Student: The target is the bromodomain of the Dictyostelium discoideum bromodomain and WD repeat-containing protein DDB_G0285837: EKIENLKKEMKEFLENDEITDIYSEPVDLKLYPLYIRFVPHPMDISTIIKRLESSYYRSLDAIYFDAKLIMIDAYVYNKPNTMVAKNSKLVFHRISDILKEA

The starting design is an 87-residue minibinder: MVEEIRRKLPGMSPPDRRLVEEFLRIVEALQAGELPTLEEFSSIVRRALQAMYASRDRDVFDAMAAILEFLAEEFPEQYEAYRRSLQ

Predicted starting complex, target first:
């Protein structure tokens, strides 16, 4: 039940908020083959949703850690003072709030 | 930025507070004109990122993010050199 509410809120966030655009799907490593050298632990919103759907997570803390990766990866790959990186902060905070409500 | 982070210090655990205070001293030294070597600058960035990975306190996480923003804004050439070293 908590997992179903998390899935619903995450999908609604993904579909309805334009700040998710570049964080919605995994970075295409065929187009950006050097990405993994900067970012050893890629993460994105669709991957979190897929993990929720497959019961991958054992705790809310595990979900929180993946959400942090979205922001940390953006700060690593992009300079922290760019709008792209600052949008990742908004994405992380929204997911953090969704988890807090669960 | 420094003042916002200082206002959050009392709510942090003692080890987190000490860590954040260390970074604030680093920021203040940089604002006073101390010039780090590239190795020193890169270490500061790596340590802030490591603190973000490890932190369970959102105020600590947000403080480290703000410090990274400061470093990228004030030292853009050094930040770029750090990023190139990751290749």
């Amino acid at each position: 039940e908590k997992i179903e509410n998390l899935k619903k809120e995450m999908k609604e966030f993904l579909e309805n908020d334009e700040i998710t655009d570049i964080y919605s799907e995994p970075v295409d490593l065929k187009l950006y083959p050097l990405y993994i050298r900067f970012v050893p632990h890629p993460m994105d919103i669709s991957t979190i949703i897929k993990r929720l759907e497959s019961s991958y997570y054992r705790s809310l803390d595990a979900i929180y850690f993946d959400a942090k990766l979205i922001m940390i990866d953006a700060y690593v790959y992009n300079k922290p003072n760019t709008m792209v990186a600052k949008n990742s902060k908004l994405v992380f905070h929204r997911i953090s709030d969704i988890l807090k409500e669960a | 930025m420094v003042e916002e982070i200082r206002r959050k210090l009392p709510g942090m655990s003692p080890p987190d507070r000490r860590l954040v205070e260390e970074f604030l001293r680093i920021v203040e030294a940089l604002q006073a004109g101390e010039l780090p070597t590239l190795e020193e600058f890169s270490s500061i960035v790596r340590r802030a990122l490591q603190a973000m990975y490890a932190s369970r306190d959102r105020d600590v996480f947000d403080a480290m993010a703000a410090i990274l923003e400061f470093l990228a804004e004030e030292f853009p050439e050094q930040y770029e050199a750090y990023r190139r070293s990751l290749q």

How does it sit?

Tutor: Binder helix 4 lies along target M71, Y75, P80 and F92. Helix 3 meets target K68, I72 and V76, while helix 5 reaches target F38 and K79. All structures and outcomes here are computed, not measured.

Student: Binder L49 rests against target V76. Would the binder bind better or worse after L to Y at position 49?

Tutor: Better, by prediction, so this becomes the current lead. The binder shifts, and the tyrosine touches target P40, H41, L69, I72 and V76, hydrogen bonding to D73 and the H41 backbone. Its larger surface and hydroxyl plausibly suit this partly polar patch.

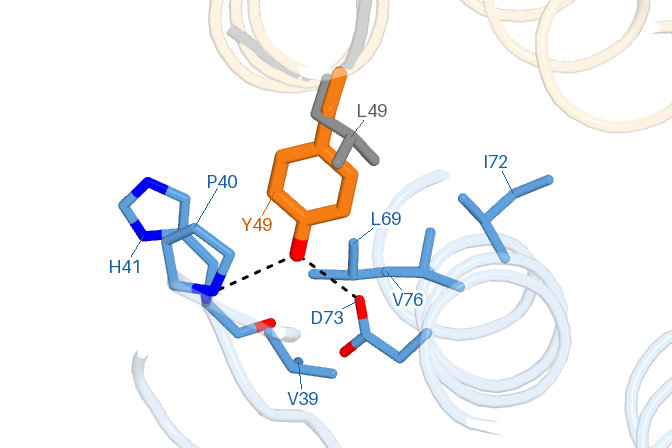
L to Y at position 49 near target H41, I72 and D73, with the old side chain gray, the new orange and target residues blue. Only one of the repeated predictions is pictured each time, with dashes for its possible hydrogen bonds; some don't hold up in repeat predictions, and the text doesn't count them.

Student: Binder F61 now contacts target F65 and K68, binder A72 grazes target Y75 and P80, and binder R83 meets target F38. Does combining F to L at position 61, A to W at position 72 and R to W at position 83 improve binding?

Tutor: No, the prediction is roughly neutral, and the lead stays. The leucine adds target Y64, and the tryptophans lie against target Y75, P80 and F38, without evident net benefit.

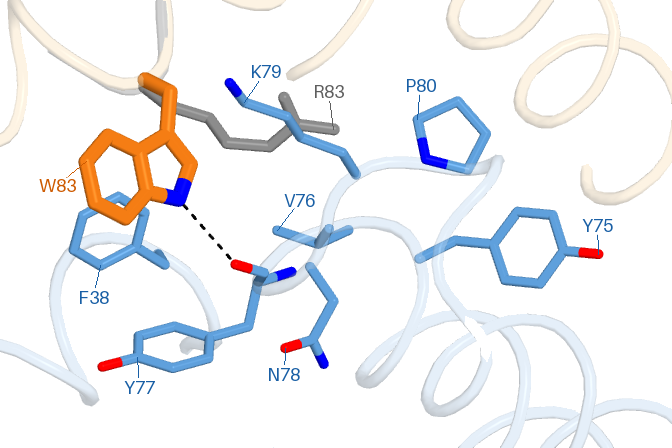
R to W at position 83, beside target F38 and Y77.

Student: Binder A54 has no lasting contact, and F61 touches target F65 and K68. I suggest A to E at position 54 with F to I at position 61 would impair recognition. True?

Tutor: True, predicted recognition is greatly impaired. The isoleucine keeps target F65 but loses K68, and the glutamate finds no partner. Neither substitution can be blamed alone.

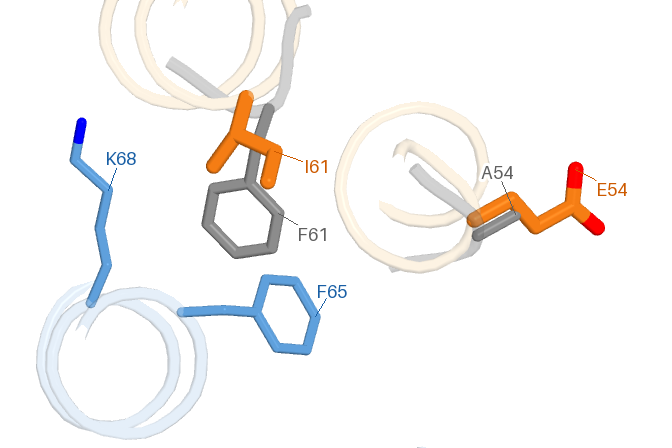
F to I at position 61 and A to E at position 54, with target F65 and K68.

Student: Binder M12 makes no stable contact, while Y53 leans on target H41 and L69. What verdict would you give M to F at position 12 with Y to R at position 53?

Tutor: Favourable; predicted binding goes up, and both enter the current lead. The pose moves: binder R53 touches target I72, the backbones of binder residues 52 and 53 hydrogen bond to target K68, and binder Y49 moves to target Y75. This reseating may explain the gain, though binder F12, still without a partner, could contribute indirectly.

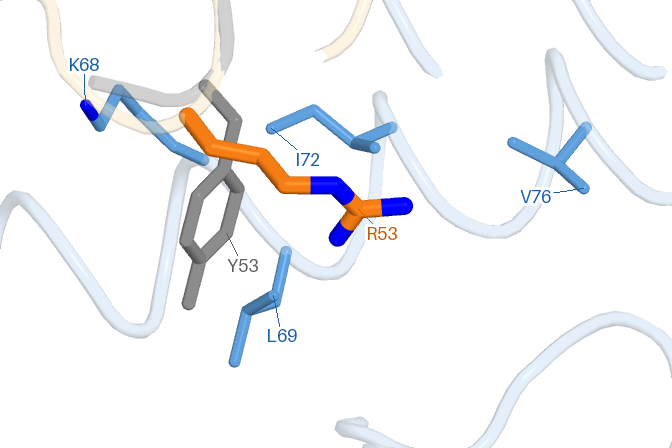
Y to R at position 53, near target K68 and I72.

Student: Binder E73 hydrogen bonds to target N81. What is the expected affinity change for E to Q at position 73?

Tutor: None to speak of, so the lead stands. Glutamine only brushes target N81, suggesting that bond contributes little.

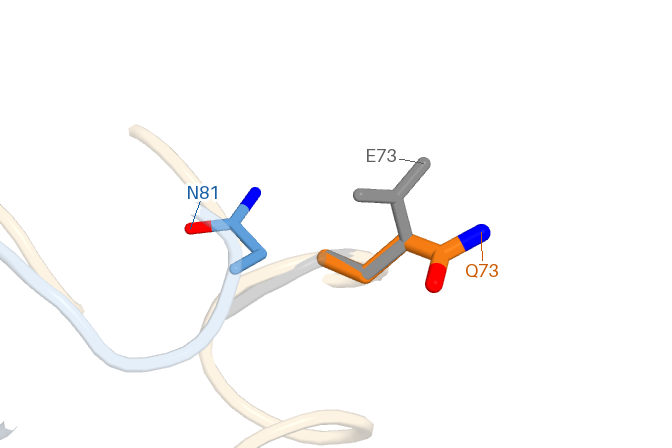
E to Q at position 73, beside target N81.

Student: Binder E69 touches target P80, hydrogen bonds to target Y75 and forms a salt bridge with target K89. Is binding better or worse after E to L at position 69?

Tutor: Worse, the prediction says. Leucine contacts target I72 and Y75, and the binder shifts. Its hydrophobic contact apparently cannot replace the carboxylate's polar bonds.

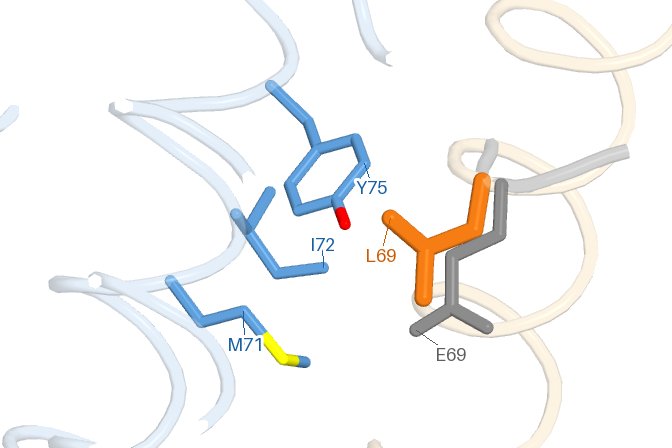
E to L at position 69, with target M71, I72 and Y75.

Student: Binder F61 nestles among target K68, M71, I72 and F92, binder E69 holds target Y75 and K89, and binder R83 meets target F38, K79 and the Y77 backbone. Do F to L at position 61, E to L at position 69 and R to H at position 83 improve binding?

Tutor: No, they make predicted binding much worse. In a shifted pose, binder L61 moves to target Y64 and F65, while the histidine keeps the backbone bond. Losing the glutamate probably contributes, since that hurts by itself.

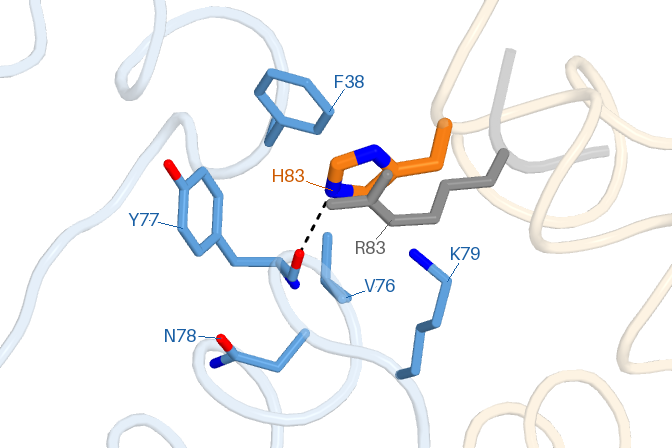
R to H at position 83, near target F38 and Y77.

Student: Binder R53 contacts target K68 and I72, binder R58 engages target F92, H93, S96 and D97, and binder Y79 covers target K79 and P80. Would it be true that R to I at position 53, R to S at position 58 and Y to E at position 79 impair recognition?

Tutor: True, and severely, in the prediction. The isoleucine and glutamate only skim the target, while the serine touches target Y64 and loses the D97 salt bridge. The damage may be shared.

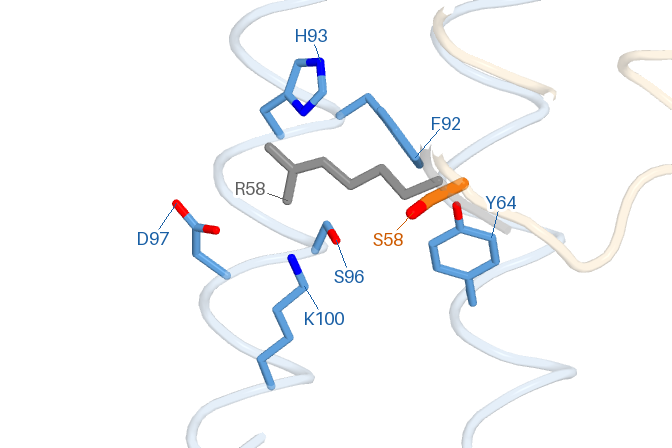
R to S at position 58, with target Y64, H93 and D97.

Student: Binder M52 contacts target K68 and I72, while binder R56 and R58 pair with target D61 and D97. What is your verdict on M to I at position 52, R to L at position 56 and R to D at position 58?

Tutor: Unfavourable; modelled binding goes down. The isoleucine adds target M71 and the aspartate pairs with target K100, but that seemingly fails to repay the loss of both arginine salt bridges.

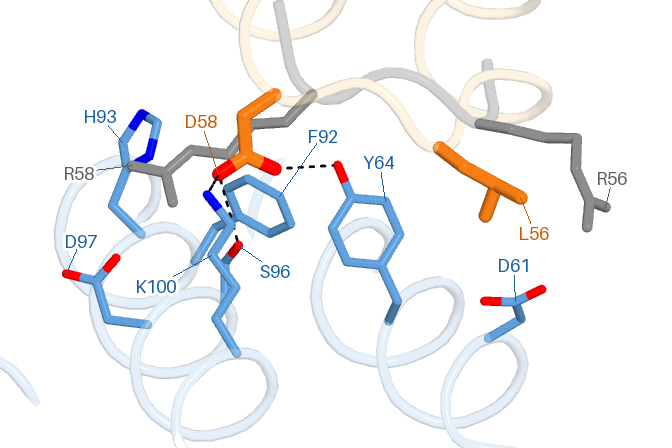
R to D at position 58 and R to L at position 56, with target D61, D97 and K100.

Student: The backbone of binder S55 bonds to target K68, and binder E69 holds target Y75 and K89. What affinity change is expected from S to H at position 55 with E to A at position 69?

Tutor: A large decrease. No reliable pose emerges, so the new contacts are unknown, but the result fits a need for that glutamate.

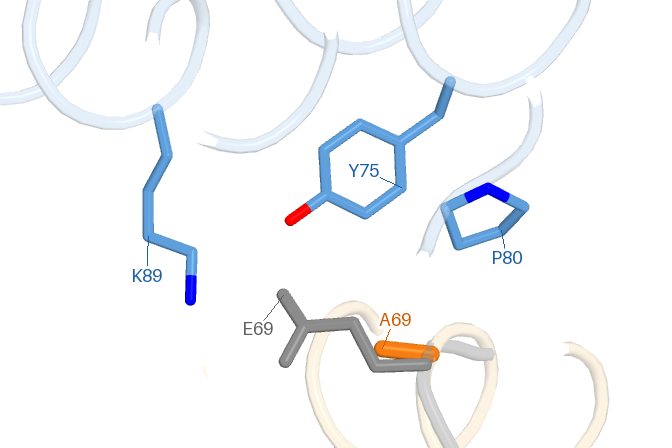
E to A at position 69, overlaid on the earlier pose near target Y75, P80 and K89.

Student: Binder D62 hydrogen bonds to target H93, and binder A65 and L68 touch target Y75 and P80, respectively. Better or worse after D to L at position 62, A to T at position 65 and L to Y at position 68?

Tutor: Far worse, as computed. The leucine touches target H93 without the bond, the threonine meets target M71, and the tyrosine spans target Y75 and P80. Lost polarity or added bulk could be responsible.

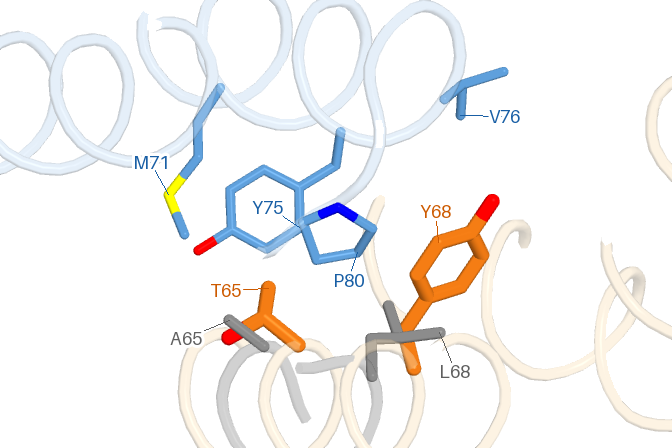
L to Y at position 68 and A to T at position 65, with target M71, Y75 and P80.

Student: Binder D57 grazes target Y64, and binder R83 contacts target F38, Y77 and K79. Does D to S at position 57 with R to K at position 83 improve binding?

Tutor: No, predicted binding falls sharply. The pose changes, the serine brushes target F65, and the lysine loses target K79. These modest contact changes don't explain so large a drop.

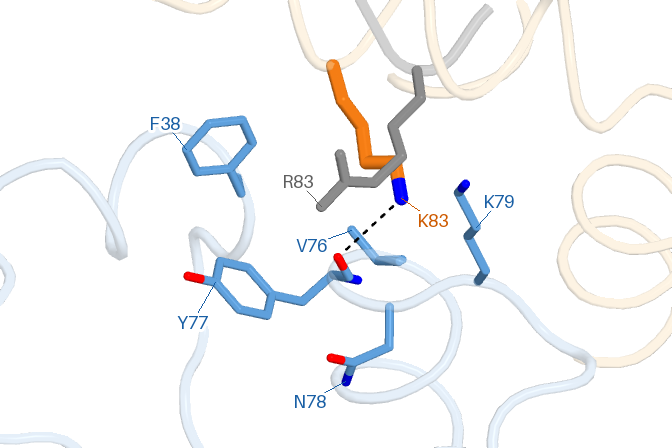
R to K at position 83, near target F38, Y77 and K79.

Student: Binder R58 pairs with target D97, binder R83 reaches target F38, Y77 and K79, and binder S85 has no regular partner. Suppose I say R to P at position 58, R to D at position 83 and S to Y at position 85 impair recognition. True?

Tutor: True; modelled recognition suffers badly. The proline contacts only target Y64, the aspartate only target K79, and the tyrosine stays unengaged. Short side chains probably cannot reproduce the arginines' reach.

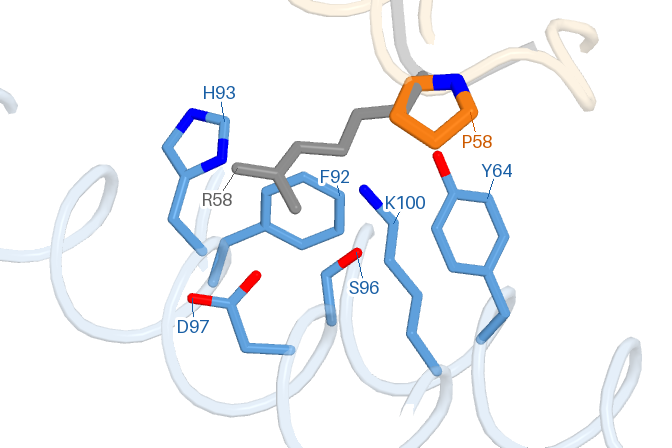
R to P at position 58, with target Y64, F92 and D97.

Student: Binder A65 sits against target Y75, and binder L68 against target P80. What verdict goes to A to F at position 65 with L to Y at position 68?

Tutor: Strongly unfavourable; predicted binding drops, with no dependable pose. The rings may crowd a closely fitting helix face.

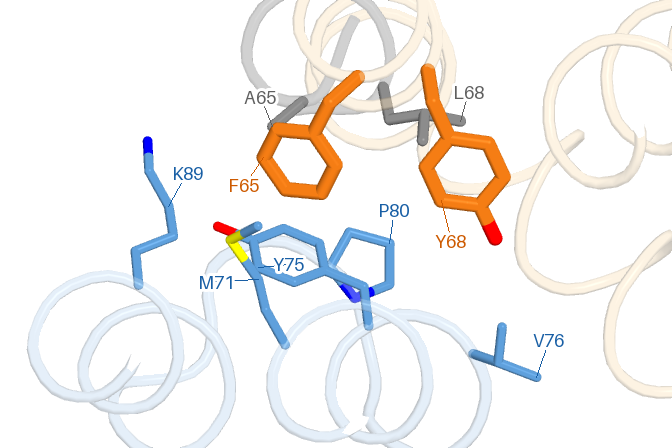
A to F at position 65 and L to Y at position 68, with target M71, Y75 and P80.

Student: Binder V45 lacks a consistent contact, binder F61 meets target K68, M71, I72 and F92, and binder Y79 covers target K79 and P80. What is the expected affinity change for V to A at position 45, F to I at position 61 and Y to W at position 79?

Tutor: An increase, making this candidate the current lead. The isoleucine retains target K68, M71 and F92, the tryptophan keeps the tyrosine's partners, and binder E69 adds target K86. The broader ring may help, but no substitution is isolated. Isoleucine 61 also appears in an earlier losing candidate, so its companions or the pose probably matter.

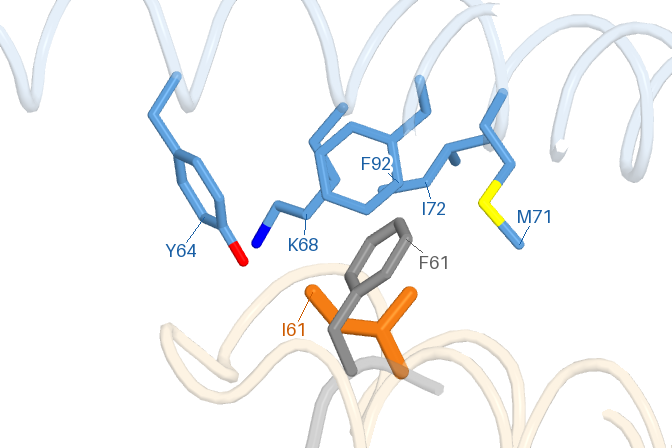
F to I at position 61, among target K68, M71 and F92.

Student: Binder E80 now hardly reaches target K79. Would binding be better or worse after E to A at position 80?

Tutor: Neither, it is predicted to be similar, and the lead is unchanged. Alanine makes no lasting contact, but there seems little to lose.

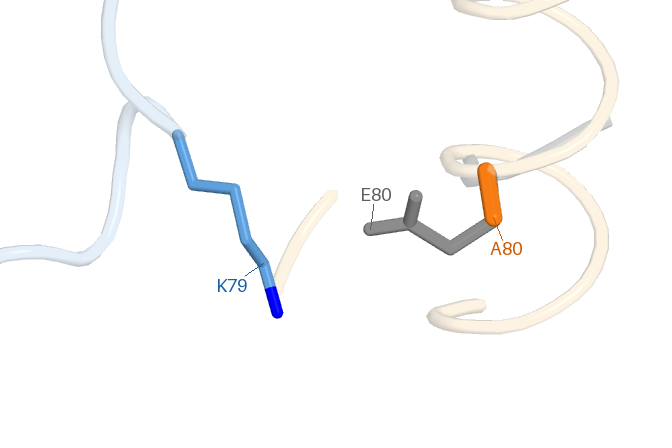
E to A at position 80, near target K79.

Student: Binder E73 touches and hydrogen bonds to target N81. Does E to H at position 73 improve binding?

Tutor: No, it computes as roughly neutral and is not kept. Histidine touches target N81 without the bond, which again looks dispensable.

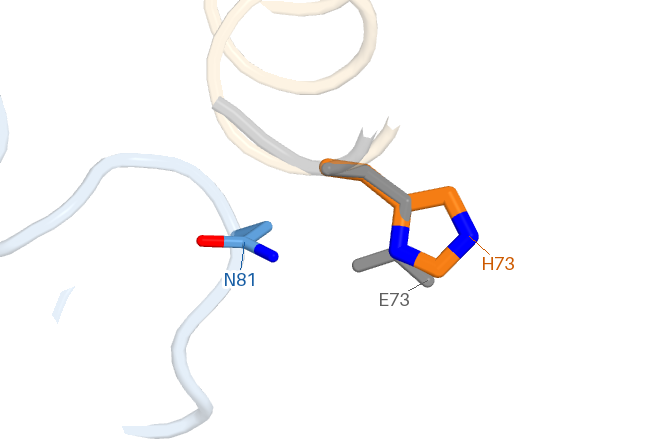
E to H at position 73, beside target N81.

Student: Which design comes out best overall?

Tutor: The current lead, carrying F12, A45, Y49, R53, I61 and W79, is predicted to bind far better than the start, with a confidently modelled interface: MVEEIRRKLPGFSPPDRRLVEEFLRIVEALQAGELPTLEEFSSIARRAYQAMRASRDRDVIDAMAAILEFLAEEFPEQWEAYRRSLQ

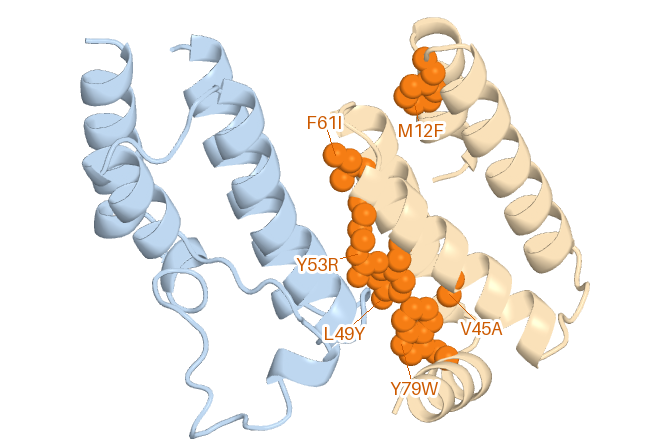
The final complex, with the target pale blue, the binder pale orange and side chains differing from the start as orange spheres.

Student: So what does this target want from a binder?

Tutor: The predictions most directly favour tyrosine at binder position 49, which ends up against target Y75 and V76, and glutamate at 69, bonding to target Y75 and K89. Combined substitutions suggest arginine at 53 beside target I72, arginines at 56 and 58 facing target D61 and D97, a hydrophobic side chain at 61 against target M71 and F92, and an aromatic at 79 over target K79 and P80.

Binder positions 73 and 80 tolerate the substitutions tried, while arginine remains the cautious choice at 83. The predictions argue against removing the carboxylate at 69, stripping away the arginine salt bridges, or enlarging positions 65 and 68 together.